Engineer: A proline begins one of the helices at this site on the target, an ankyrin repeat domain-containing protein from Hyphomicrobiales. The binder is an 87-residue minibinder.

The target sequence is: MSDETEARRTPLPPAFIEAVRTGNVGAVKRMIADGYRDFDHPEPETGLSAVHYAAARNAVAILKLMIAAGPCDFTRKDRQGRTPATLAVEVADNPVLGRYLYDQQYRQNPHAQPAGDAASITRKDRRAR

The starting design is: DEDEDEEVERLLRLLLKSSPDPEFDRRWYTALARKMRKQGLFRLIPSPEEISEISDSVFFSDDEDWSDSSLERSFFERLRRELRRRR

This is the structural model for those sequences.
Amino acid sequence: MSDETEARRTPLPPAFIEAVRTGNVGAVKRMIADGYRDFDHPEPETGLSAVHYAAARNAVAILKLMIAAGPCDFTRKDRQGRTPATLAVEVADNPVLGRYLYDQQYRQNPHAQPAGDAASITRKDRRAR
Amino acid sequence: DEDEDEEVERLLRLLLKSSPDPEFDRRWYTALARKMRKQGLFRLIPSPEEISEISDSVFFSDDEDWSDSSLERSFFERLRRELRRRR
Repeated sequence: MSDETEARRTPLPPAFIEAVRTGNVGAVKRMIADGYRDFDHPEPETGLSAVHYAAARNAVAILKLMIAAGPCDFTRKDRQGRTPATLAVEVADNPVLGRYLYDQQYRQNPHAQPAGDAASITRKDRRAR
Repeated sequence: DEDEDEEVERLLRLLLKSSPDPEFDRRWYTALARKMRKQGLFRLIPSPEEISEISDSVFFSDDEDWSDSSLERSFFERLRRELRRRR
């Protein structure tokens, strides 16, 4: 009995990822309400996390839930070097979502923002490109 | 058509010249330009900063419709309004 119960008590990454993969917003809400926060856990073979799957699936509602509960690591790359922003563009064909995720990647990642931010993208001159 | 393709290519080259992530920006902008053409917005492709401002506004709006297709629809409605104001 005890030998089969060495499974983690708190984290159910495969179950959470499956809920995200299938678009099951209700299950995602419930697991988050129960305290699940391991959104960045990668699948071993693919490197894809729940955040990657939500982006690839164009699952905006699920993304909003995970972001509100946070944290989410938008800098994490799958085994093909793709971030959630890349998957939103290439797989979900949603460049609007992709830009949003890309902006979060730079706002929340200390590696991309060593001192303050990448806010030099705040340009007032829109015609001089 | 061909003039639009040339303008998109020109804007893409300018974008990539100063981009901190040229590989992402190339893919992102190519997809966006294609969708903007389908919406009839090809002549006024906004800067990445303008897109980010609109995307932030739409992504966390109080819209009760959490459908995945509504984000893109709301974005282009907002973009049309912003581009009309700037004319």

How does the binder meet that proline?

Analyst: Its second helix lays W28, A31, L32 and K35 against the proline, target P95, while its third and fourth helices reach the patch around target V60, V96 and Y100. All structures and outcomes here come from computation, not experiment.

Engineer: What does A31V+P48L+W66E do to the binder? A31 rests on target P95, P48 grazes target R99, and W66 lies against target A61 and K64.

Analyst: Computed binding goes up, making this the best design so far. V31 adds contact with target D93, L48 still only grazes R99, and E66 has no stable partner. Valine may fill the space beside the proline better, but its effect isn't isolated.

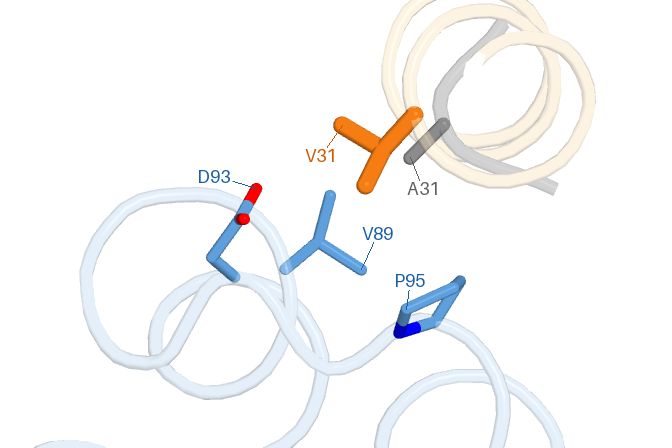
A31V near target V89, D93 and P95, with the old side chain gray, the new one orange and target residues blue. Each close-up shows one of several predicted models, with close polar atoms joined by dashes; only those that persist from model to model count as bonds in the text.

Engineer: Building on that, what about S19K+F59M+D68E? S19 brushes target T122, D68 touches target N58, and F59 nestles among target V60, L63, K64, I67, L97 and Y100.

Analyst: The modelled interaction gets far weaker, and no reliable complex emerges. Flexible methionine may be a poor replacement for a flat ring in that largely hydrophobic pocket.

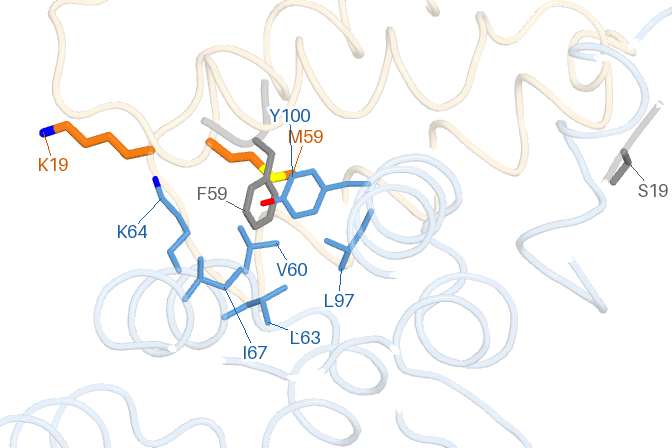
F59M and S19K, with target V60, L63, K64, I67, L97 and Y100.

Engineer: And P20M+V31M+D56I? P20 skims target Y102, V31 touches target D93 and P95, and D56 sits near the like charge of target D103.

Analyst: It is a much poorer predicted binder, with no trustworthy placement. Methionine could crowd position 31, or losing proline could loosen the binder's loop.

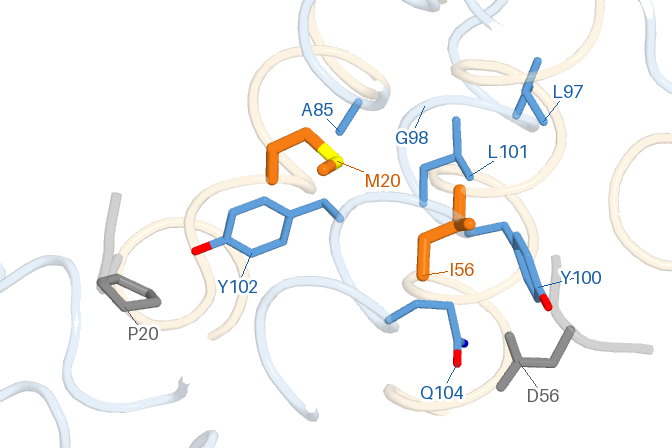
P20M and D56I overlaid on the earlier pose, with target Y100, Y102 and Q104.

Engineer: In R34K+E49P+V58I, R34 has a salt bridge to target D93, E49 has no lasting contact, and V58 grazes target V96. What follows?

Analyst: Computed binding is about level, so the best design so far stands. K34 loses the bridge, while P49 and I58 add nothing. The bridge may be dispensable, or offset by new contacts from binder V31 and D68.

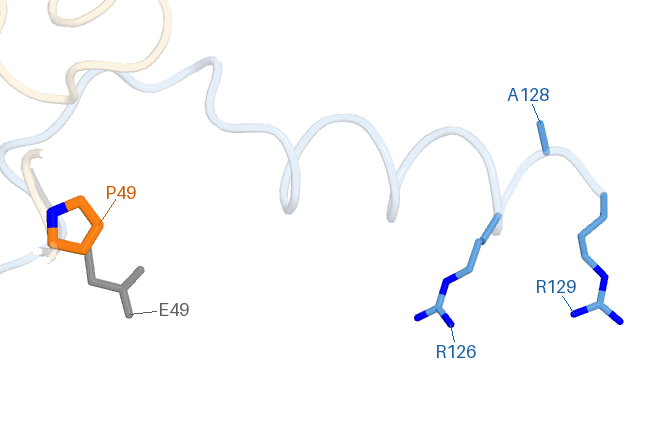
E49P, with target R126, A128 and R129.

Engineer: How about W28D+F59V+L71D? W28 covers target V89, P95 and R99 and hydrogen-bonds to the P95 backbone, F59 fills its pocket, and L71 lies on target V96 and L97.

Analyst: This variant badly underperforms in silico and finds no dependable pose. Shrinking three hydrophobic side chains, and charging two of them, probably strips away too much nonpolar contact.

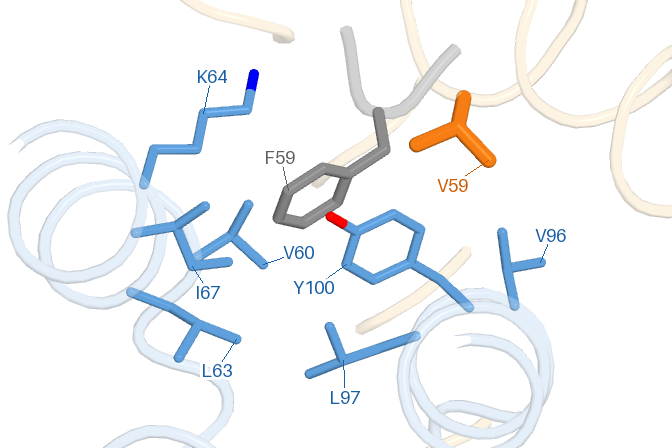
F59V overlaid on the earlier pose, with target V60, L63, K64, I67 and Y100.

Engineer: What of K35R+L71S? K35 touches target P95 and binds target D93 by both charge and a backbone hydrogen bond. L71 covers target V96 and L97.

Analyst: Computed binding goes down. The binder shifts, R35 keeps the D93 interactions but leaves P95, and S71 loses contact. Serine is probably too small and polar for that patch, though the arginine may also contribute.

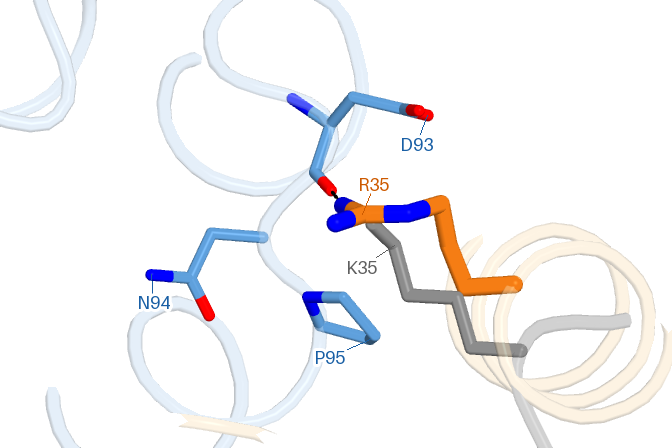
K35R, with target D93, N94 and P95.

Engineer: Take S18A+L32K+I51V. S18 has no regular partner, L32 leans on target P95, and I51 just reaches target R99.

Analyst: The modelled interaction gets much weaker, leaving no credible pose. Lysine is my suspect, since it puts charge against a nonpolar proline ring, but I can't separate the three.

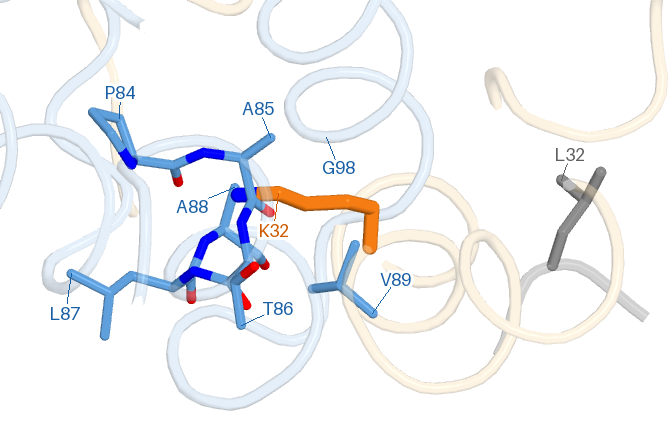
L32K overlaid on the earlier pose, with target A85, T86 and V89.

Engineer: What happens with F59Q+D68S? F59 occupies the pocket between target V60 and Y100, and D68 touches target N58.

Analyst: This is a poorer predicted binder. S68 hydrogen-bonds to N58, and Q59 to the target V96 backbone, but Q59 keeps only Y100 from the old pocket. The new bonds apparently don't repay the lost hydrophobic contact.

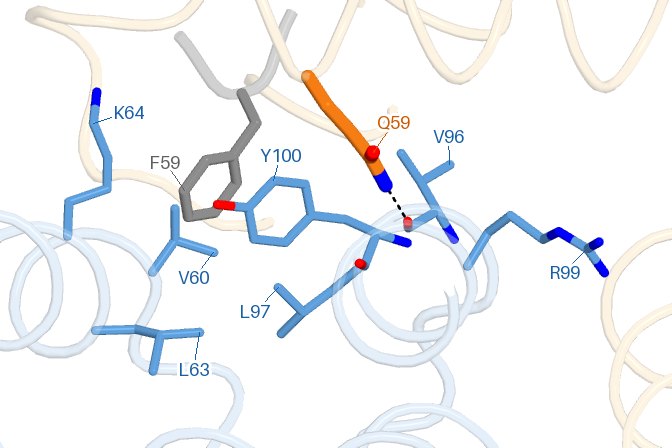
F59Q, with target V60, K64, V96, L97 and Y100.

Engineer: And F24L+E72Q? F24 spans target A85, T86, V89 and Y102, while E72 skirts target D93 through V96.

Analyst: Computed binding goes down sharply. Q72 hydrogen-bonds to the D93 backbone, but L24 loses V89, the pose moves, and binder D25 loses its salt bridge to target R99. The larger ring may be needed to seat that helix.

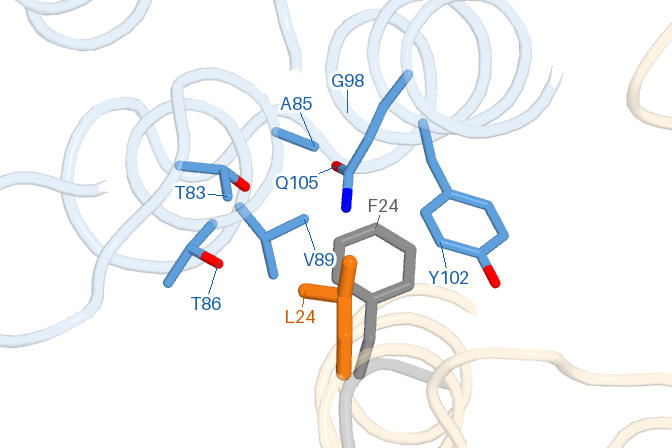
F24L, with target A85, T86, V89 and Y102.

Engineer: In D25N+L48A, D25 pairs with target R99, and L48 lightly touches that same arginine. How does it fare?

Analyst: It underperforms in silico. The binder moves, N25 hydrogen-bonds to target R99 and Y102, and A48 is out of contact. A neutral amide likely suits the arginine less than an acid does, though trimming the leucine could matter too.

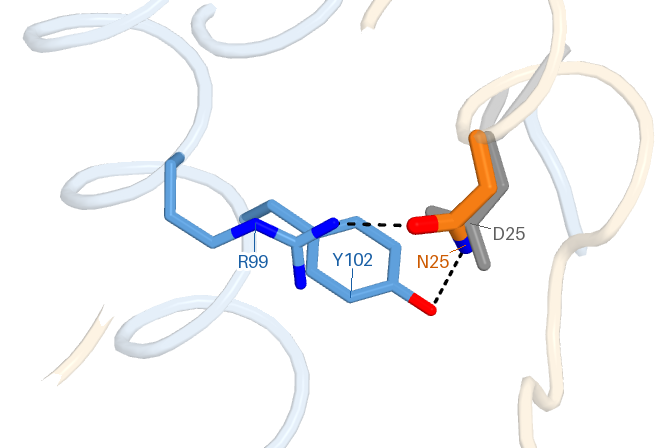
D25N, with target R99 and Y102.

Engineer: What about V31A+S52R+D56E? V31 touches target D93 and P95, S52 hydrogen-bonds to target D103, and D56 lies near that same acid.

Analyst: The modelled interaction is essentially unchanged, and the variant isn't kept. E56 reaches target Y100 and forms a salt bridge with target R107. R52 pairs with D103 but approaches the positive target R99, and A31 loses D93. Gains and losses may cancel.

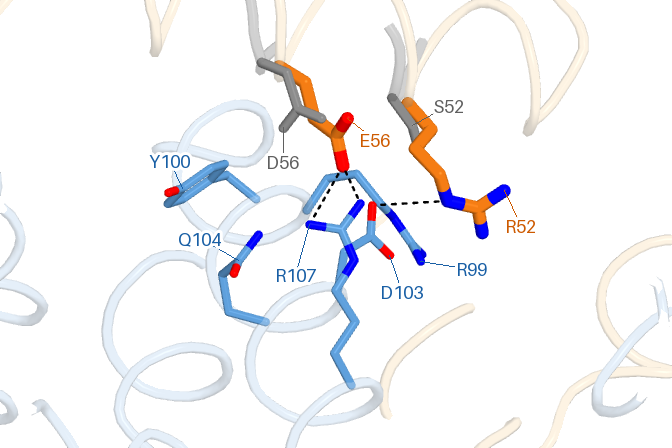
D56E and S52R, with target R99, Y100, D103 and R107.

Engineer: Consider S55F+L71R. S55 brushes target V96, R99 and Y100, and L71 sits on target V96 and L97.

Analyst: The result is a far poorer predicted binder. F55 rests against V96 and Y100, but R71 has no stable contact, the pose changes, and binder F59 loses target I67. Like aspartate and serine, arginine seems ill suited to position 71, though the added ring could also displace the binder.

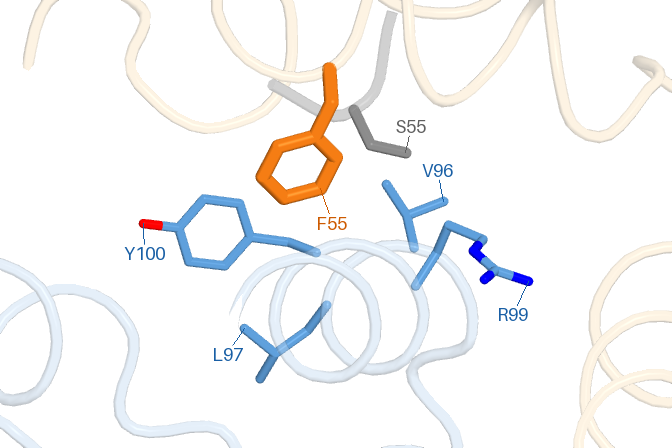
S55F, with target V96, L97, R99 and Y100.

Engineer: What does L14E+L44N+S61E do? None of those binder residues touches the target consistently.

Analyst: It outperforms in silico and becomes the best design so far. E61 only grazes target K64, and the other two stay clear. Elsewhere, binder V31 gains target V89, L71 gains target V60, and D68 makes a backbone hydrogen bond to target N58. The substituted residues' contacts don't explain the outcome.

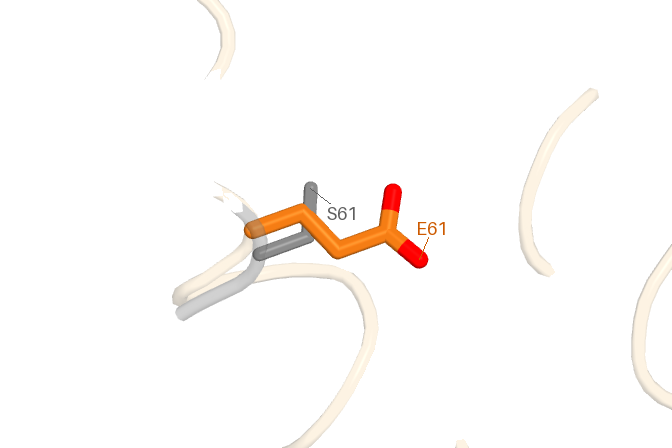
S61E, with no target residue near enough to draw.

Engineer: From that design, what about P20G+S52G? P20 now rests on target Y106, and S52 hydrogen-bonds to target D103.

Analyst: The modelled interaction gets weaker. Both contacts fade, and binder L48 loses the contact it had developed with target R99. Glycine lacks a side chain and probably loosens both the loop and the helix.

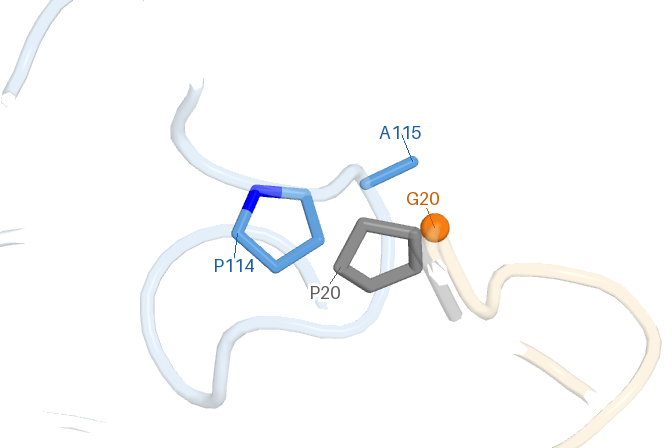
P20G, with the old binder overlaid on the new pose, near target P114 and A115.

Engineer: And D56E+F60L? In this design, D56 only skims target Y100, Q104 and R107, while F60 lies against Y100.

Analyst: Computed binding goes up, so this becomes the best design so far. E56 contacts Y100 and forms a salt bridge with R107, while L60 merely brushes Y100. Glutamate's extra reach plausibly helps, as it makes the same contacts in both variants, but it is never tested alone.

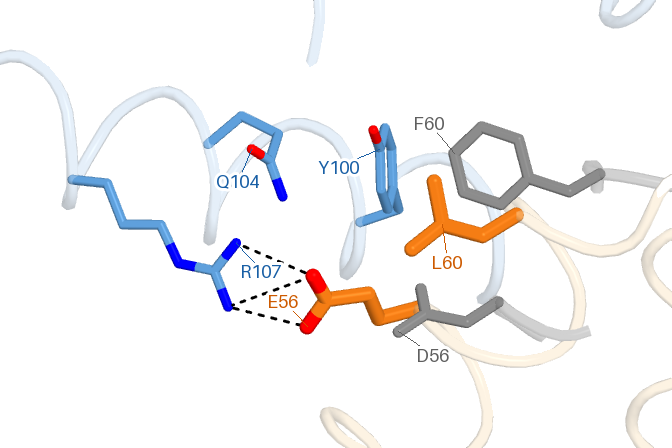
D56E and F60L, with target Y100, Q104 and R107.

Engineer: On top of that, how does S18E+L32Y+E72D fare? S18 has no steady partner, L32 touches target P95, and E72 now touches target N94.

Analyst: It is a poorer predicted binder. E18 stays clear and Y32 keeps P95, but D72 hardly reaches N94. Binder F24 also loses target T86, and L48 loses target R99. The shorter acid or bulkier ring may disturb the fit.

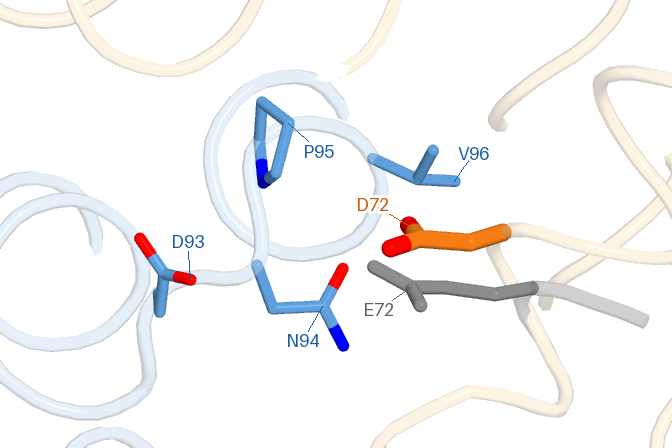
E72D, with target D93, N94, P95 and V96.

Engineer: Which design is best overall?

Analyst: The one carrying L14E+A31V+L44N+P48L+D56E+F60L+S61E+W66E. It is a far better predicted binder than the start, with a confidently modelled interface.

Its sequence is: DEDEDEEVERLLRELLKSSPDPEFDRRWYTVLARKMRKQGLFRNIPSLEEISEISESVFLEDDEDESDSSLERSFFERLRRELRRRR

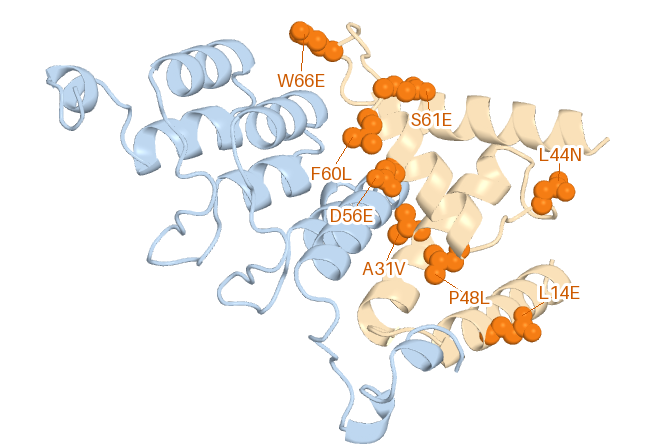
The final complex, with the target pale blue, the binder pale orange and substituted side chains as orange spheres.

Engineer: So what does this target want from a binder?

Analyst: The predictions favor two hydrophobic anchors, although substitutions come in groups, so individual roles are inferred. In one, binder F24, W28, V31 and L32 cover target V89, P95 and their neighbors, with aromatic rings at 24 and 28 and aliphatic side chains at 31 and 32. In the other, binder F59 fills the pocket around target V60, I67, L97 and Y100, while L71 covers target V96.

Around these, they favor matched polar partners: binder D25 for target R99, E56 for target R107, K35 for target D93 and S52 for target D103. They argue against replacing the ring at binder position 59, putting charged or small polar residues at 28, 32 or 71, and using glycine at 20 and 52. Above all, avoid trading hydrophobic contact at the anchors for new hydrogen bonds.